The target is a DUF3800 domain-containing protein from Acetobacteraceae.

Target sequence: MDVLLLSDNTPFRARDIFPLDESGVNGAVFYTGDAALLKGLAHEAMQRVGRNLKWGETGPLLLTRLLRDERNRPRLSPQAMFCPIAHGDIHKLLLPEFRDECSETCRTAITVHLINNILVRMGYWKNVAPPKGSFLHERLAACNALGYFAATYPEDVMRRLVENFNFRRNGKALGIKSIVREAIPSIGRTYRNYYPRQI

Starting binder: MRRDRDDIEDDSREDLRDTFKDIFEEYEDNGFSEEDALLQIIDQLIIPLALLESVGKQTGNPEYGDLGRYVVRLLILAIRLLFRSR

Predicted starting complex, target first:
């Protein structure tokens, strides 16, 4: 799940929707009822068929280039409306201590974009719901979406996931004492839980 | 060709051993000592182990036990290598 609806206001009102993020027009969600604009997008895509293009260059970059014209500025949505949580702050969606901060940042937002590549780099298991009390958990509960998850992250496990991700980004390593303190009990608990017939 | 649970686990262990070797060599190529590379790999394995414990309890699904067993074997291998390198 890459985008979560936060408001009863639909993104498909009678107006065009082309959300901005830090890099330009975000292509994860957009809408237009302008047939001429859609035909223009299709024409630009067709003009590029058979050319030596990088695979994947035709989404956000194409949208940003085609909407660069000043006449298209009213079609653009500010980042706070559809992409309120920045890439560096995605972890705040997942931890209860950031719930109120996330609620304020998203107060006027219609969606929140989850930035799938950050979740993948964290090692987040998408079939497991965020910890109870986190902003994302509460929003999924409000949407009756928790039933799609096999389980719920314990808060302490999520906190370790976020901390490990931050250590990896900062090039930090664990020492031998940290390994013994954490790994051996984890092994023991796993064996108790999954190998009950060890005789 | 016959495949059962033991065959799938054996293939998965082989693949993960190859991945483990590739990750270890990448860390060494970037100037990490053997000890530091092993510590990074062990740190990366502890978190999914803790998650599997919780998810297995929450769901009662034995497949999480199978995956936990696999992660435990990798973690033990990495720890054994760490103590040998000292």
């Amino acid at each position: 799940m890459d985008v979560l609806l936060l408001s009863d206001n639909t993104p498909f009102r009678a107006r065009d929707i082309f959300p901005l993020d830090e890099s330009g027009v975000n292509g994860a969600v957009f809408y237009t009822g302008d047939a001429a604009l859609l035909k223009g997008l299709a024409h630009e895509a067709m003009q590029r068929v058979g050319r030596n293009l990088k695979w994947g260059e035709t989404g956000p970059l194409l949208l940003t280039r085609l909407l660069r014209d000043e006449r298209n500025r009213p079609r653009l949505s500010p980042q706070a409306m559809f992409c309120p949580i920045a890439h560096g702050d995605i972890h705040k969606l997942l931890l209860p201590e950031f719930r109120d901060e996330c609620s304020e940042t998203c107060r006027t937002a219609i969606t929140v974009h989850l930035i799938n590549n950050i979740l993948v780099r964290m090692g987040y298991w998408k079939n497991v719901a965020p910890p109870k009390g986190s902003f994302l958990h509460e929003r999924l509960a409000a949407c009756n979406a928790l039933g799609y998850f096999a389980a719920t992250y314990p808060e302490d496990v999520m906190r370790r996931l976020v901390e490990n991700f931050n250590f990896r980004r900062n090039g930090k390593a664990l020492g031998i004492k940290s390994i013994v303190r954490e790994a051996i009990p984890s092994i023991g608990r796993t064996y108790r839980n999954y190998y009950p017939r060890q005789i | 060709m016959r495949r059962d649970r033991d065959d799938i686990e054996d293939d998965s262990r082989e693949d993960l051993r190859d991945t483990f070797k590739d990750i270890f060599e990448e860390y060494e190529d970037n100037g990490f000592s053997e000890e530091d590379a092993l510590l990074q790999i062990i740190d990366q394995l502890i978190i999914p182990l803790a998650l599997l414990e919780s998810v297995g309890k929450q769901t009662g699904n034995p497949e999480y036990g199978d995956l936990g067993r696999y992660v435990v074997r990798l973690l033990i291998l990495a720890i054994r290598l760490l103590f040998r390198s000292r």

All structures and binding effects here are computed rather than measured, so they could be mistaken.

The first design is I47V/L51H/K57R. On the binder's second helix, I47 packs against target R160, L161 and N164, L51 sits against W125, V128 and Y153, and K57 grazes N193. This variant is predicted to bind far less tightly than its parent, the starting binder. No reliable complex emerges, possibly because two hydrophobic contacts are disturbed at once.

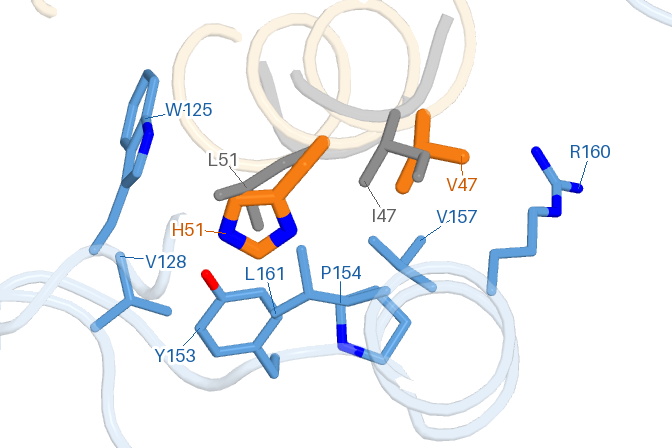
L51H and I47V overlaid on the parent's pose near target W125, Y153 and L161, with old side chains gray, new ones orange and target residues blue. The close-ups each come from a single predicted structure, whose polar contacts are dashed; the text goes by what most predictions agree on, which may be fewer bonds.

L52Q changes a leucine that lies against target W125 and hydrogen-bonds to Y194 through its backbone. In this variant, the predicted interaction is weakened, and the pose is uncertain. Glutamine keeps the backbone groups, so the likelier loss is nonpolar packing on the tryptophan.

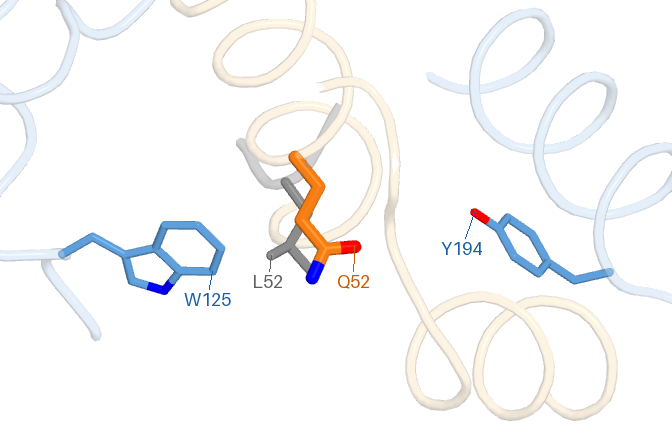
L52Q with target W125 and Y194.

Next is I42E/E53R/Q58F. I42 touches target I179, E53 forms a salt bridge with R189 and hydrogen bonds with N193 and Y194, and Q58 contacts A151 and the T152 backbone. The binder bearing these substitutions is predicted to engage the target far less tightly than the parent. It has no dependable pose, but arginine facing R189 and a charge beside I179 are both plausible liabilities.

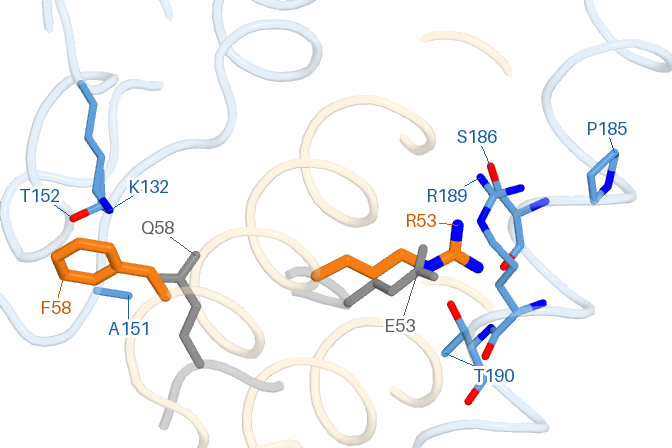
E53R and Q58F on the parent's pose, near target R189, A151 and T152.

L51I swaps the leucine against target W125, V128 and Y153 for its isomer. The substitution reduces predicted affinity and leaves the placement unresolved. Since hydrophobicity hardly changes, leucine's shape or greater helix propensity probably matters.

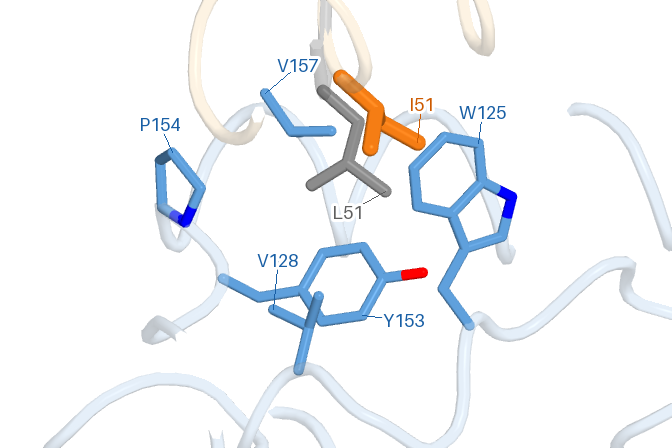
L51I on the parent's pose, beside target W125, V128 and Y153.

S12F/L82I alters S12 in helix 1, which has no consistent target contact, and L82 in helix 3, which rests on target I176. Predicted binding rises sharply, and this becomes the parent. F12 packs on W125, I82 only brushes I176, and binder D43 gains a salt bridge to R160. Covering the tryptophan is an appealing explanation, but neither substitution is tested alone.

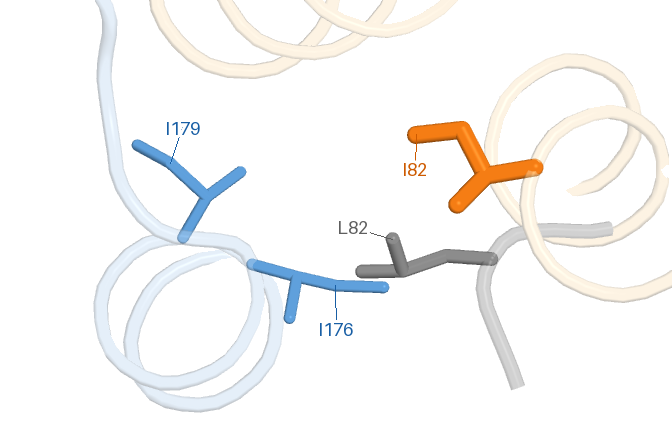
L82I with target I176 and I179.

E53F/Y64M replaces the glutamate paired with target R189 and a helix 3 tyrosine now lying on W125. Once these are made, the modelled interaction is badly undermined, with no convincing pose. Phenylalanine cannot form the salt bridge, though losing the tyrosine ring may also contribute.

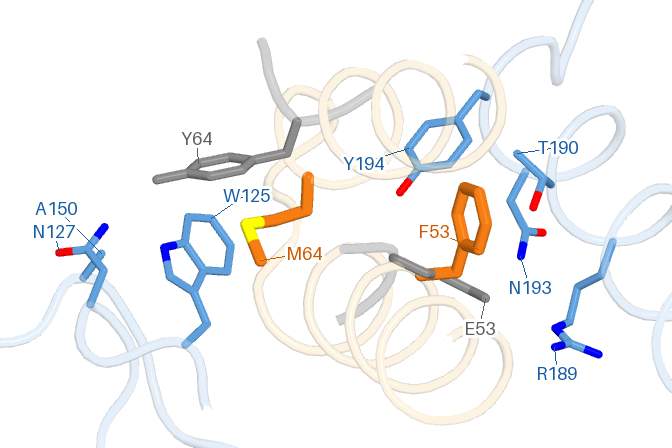
E53F and Y64M on the parent's pose, near target R189, N193 and W125.

In F12Y/L39N, the outgoing F12 touches target W125, and L39 in helix 2 touches L174, I176 and I179. This variant is expected to bind much more weakly than the parent. The binder docks differently, with Y12 just reaching R189 and N39 lacking a steady partner. Extra polarity at two nonpolar contacts could be responsible.

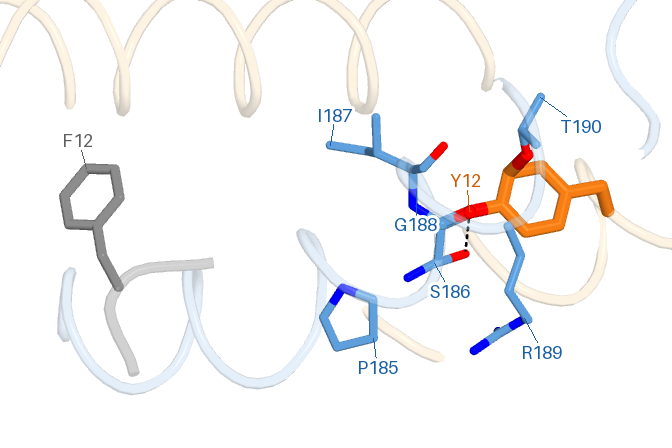
F12Y near target S186 and R189, with the parent overlaid on the new pose.

L39F/I47L/I79Y changes L39 again, along with I47, which meets target R160, L161 and N164, and I79 in helix 3, which skims A183 and I187. In this variant, the computed interaction is greatly weakened. No trustworthy pose is available, so crowding by the two new rings is only a guess.

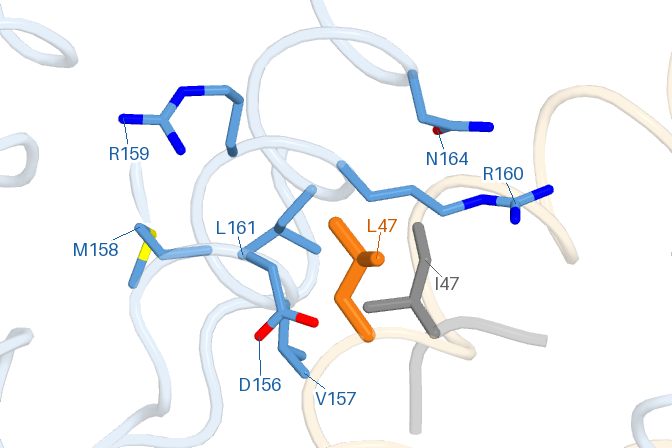
I47L on the parent's pose, near target R160, L161 and N164.

I79L makes a single change at that light contact with target A183 and I187. The binder bearing it is expected to engage the target less tightly than the parent. L79 grazes V180 and A183, and binder E53 loses its backbone hydrogen bond to Y194. Some packing is gained elsewhere, so the contacts give no clear explanation.

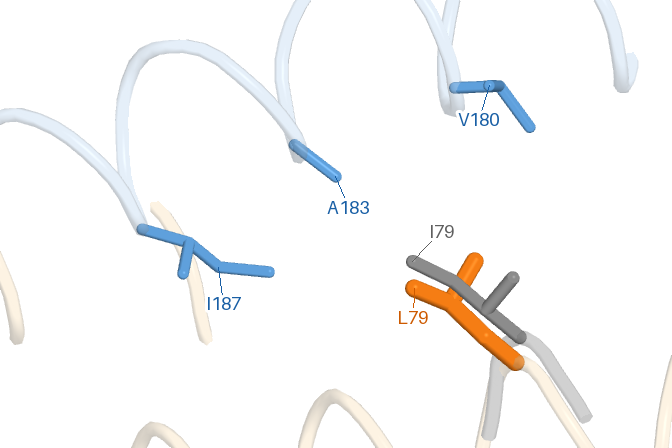
I79L with target V180, A183 and I187.

P48D replaces a helix 2 proline that has no stable target contact. The substitution enhances predicted affinity and is carried forward. D48 packs against and hydrogen-bonds to target W125, while binder F12 and Y64 come off that residue and Y64 bonds to N127. The gain may reflect the new bond, or relief from a proline, which cannot donate a helical backbone hydrogen bond.

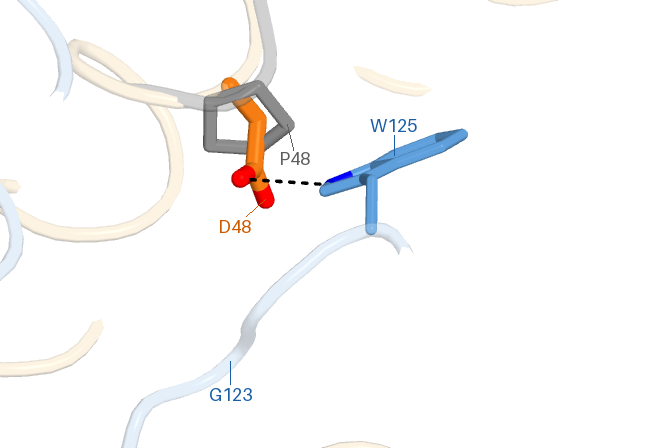
P48D with target G123 and W125.

E53D/Y64E/I76L involves E53, with its links to target R189, N193 and Y194, Y64, now bonded to N127, and I76, which barely reaches I187. Predicted binding drops steeply. The pose shifts, and none of the new residues holds a contact. Aspartate keeps the charge but may be too short for R189, although the other substitutions confound that reading.

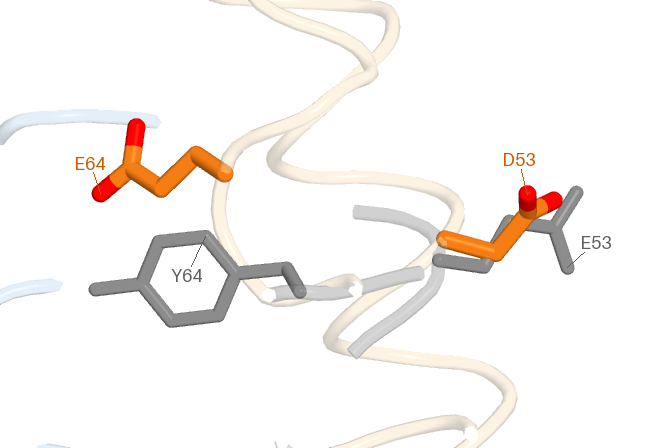
E53D and Y64E, with the parent overlaid on the new pose and no target residue near enough to draw.

E35D/Q40V/Q58N lies along helix 2, where E35 brushes target I176, Q40 packs on R168 and L174, and Q58 meets A151 and the T152 backbone. Once these are made, the modelled interaction is undermined. V40 keeps the packing and adds a backbone hydrogen bond to N164, but D35 and N58 lose touch, suggesting that the shorter side chains lack reach.

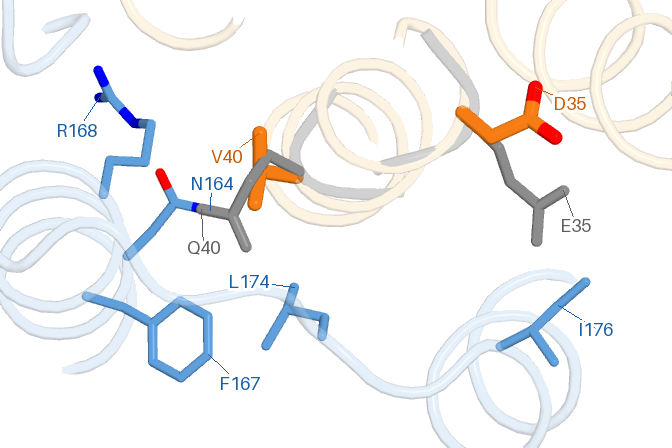
Q40V and E35D near target N164, R168, L174 and I176.

Then comes L39A/D43E/I79L. L39 packs on target L174, I176 and I179, D43 bonds to R160 and N164 close to the like-charged E182, and I79 grazes A183. This variant is predicted to bind more tightly than the parent, and it takes over that role. A39 and L79 make only light contact, while E43 keeps the R160 salt bridge. In helix 1, I8 and F12 settle on W125 and T19 bonds to the V120 backbone, while D48 leaves W125.

Perhaps the smaller A39 and longer E43 let the binder reseat. I79L was unfavorable alone on an earlier parent, so it is either offset here or dependent on context.

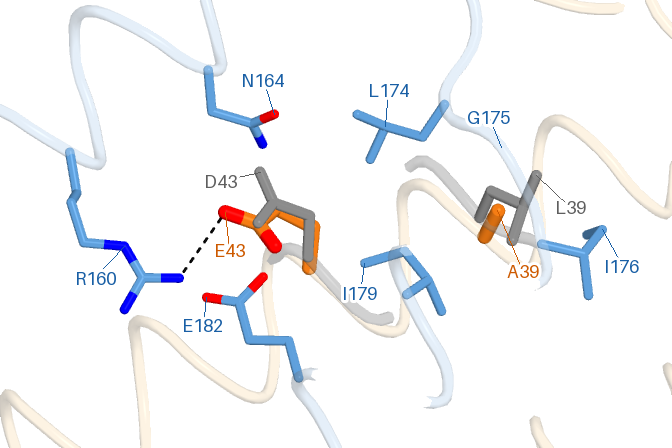
D43E and L39A with target R160, N164, L174, I176 and I179.

T19H/I46L changes T19, which bonds to the target's V120 backbone and touches G123, and I46, which lies across E182, A183 and S186. In this variant, the predicted interaction is weakened. H19 packs on R121 and G123 without the hydrogen bond, and L46 retains only A183. Either loss could account for it.

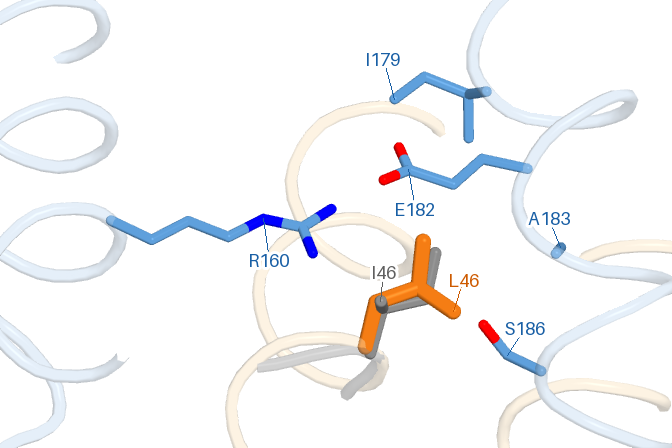
I46L with target E182, A183 and S186.

D66Q removes a charge from helix 3 at a glancing contact with target Y195. The binder bearing it is predicted to engage the target less tightly than the parent. Q66 has no steady partner, and binder Y27 and F32 lose their packing on A173 and K172, respectively. The local contacts do not explain this well.

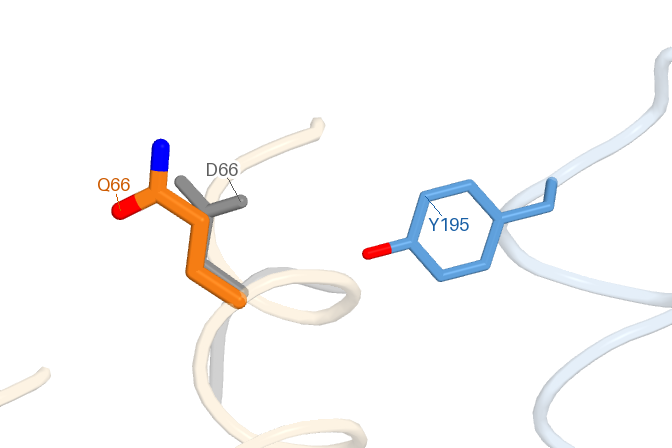
D66Q with target Y195.

E26R/F32Y alters E26 in helix 1, which lies against target R168, and F32 in the following loop, which covers G171, K172 and A173. The substitutions reduce predicted affinity. R26 packs on R168 and R169 and bonds to the R169 backbone, but Y32 keeps only G171, and binder Y27 loses packing. A looser hold on this target loop, or positive charge among arginines, may outweigh the new bond.

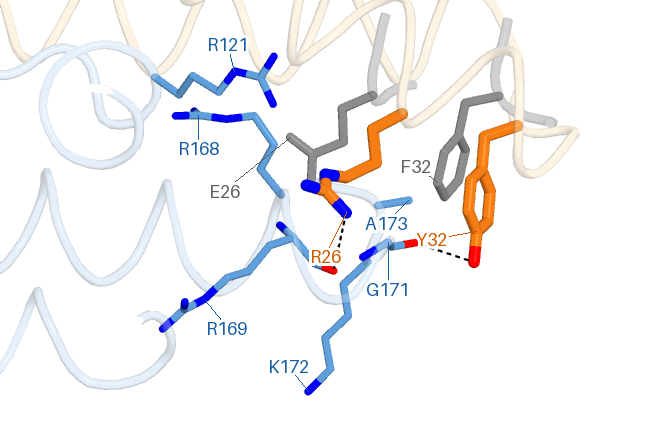
F32Y and E26R with target R168, R169, G171, K172 and A173.

The best design overall is S12F/L39A/D43E/P48D/I79L/L82I, which has a confidently modelled interface and is predicted to bind far better than the starting binder.

Final binder: MRRDRDDIEDDFREDLRDTFKDIFEEYEDNGFSEEDALAQIIEQLIIDLALLESVGKQTGNPEYGDLGRYVVRLLILALRLIFRSR

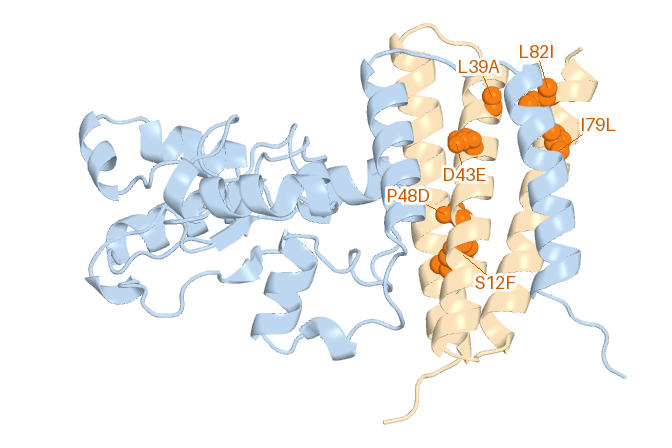
The final complex, with the target pale blue, the binder pale orange and the substituted side chains as orange spheres.

The predictions favor a binder whose second helix carries the interface with well-fitted hydrophobic side chains: I42 on target I179, I46 on A183, I47 on L161, and L51 and L52 around W125, joined there by F12 and Y64. They favor glutamates at 43 and 53 to pair with target R160 and R189, aspartate over proline at 48, and enough length at 58 to reach T152. Binder T19, Y27 and F32 extend the contact to the target's V120 backbone and the G171–A173 loop, and position 39 can be small.

The clearest things to avoid, because single substitutions isolate them, are glutamine at 52, isoleucine at 51 and, for less obvious reasons, glutamine at 66. Replacing E53 or I47, or putting asparagine or phenylalanine at 39, also looks unfavorable, though that evidence comes only from combined substitutions.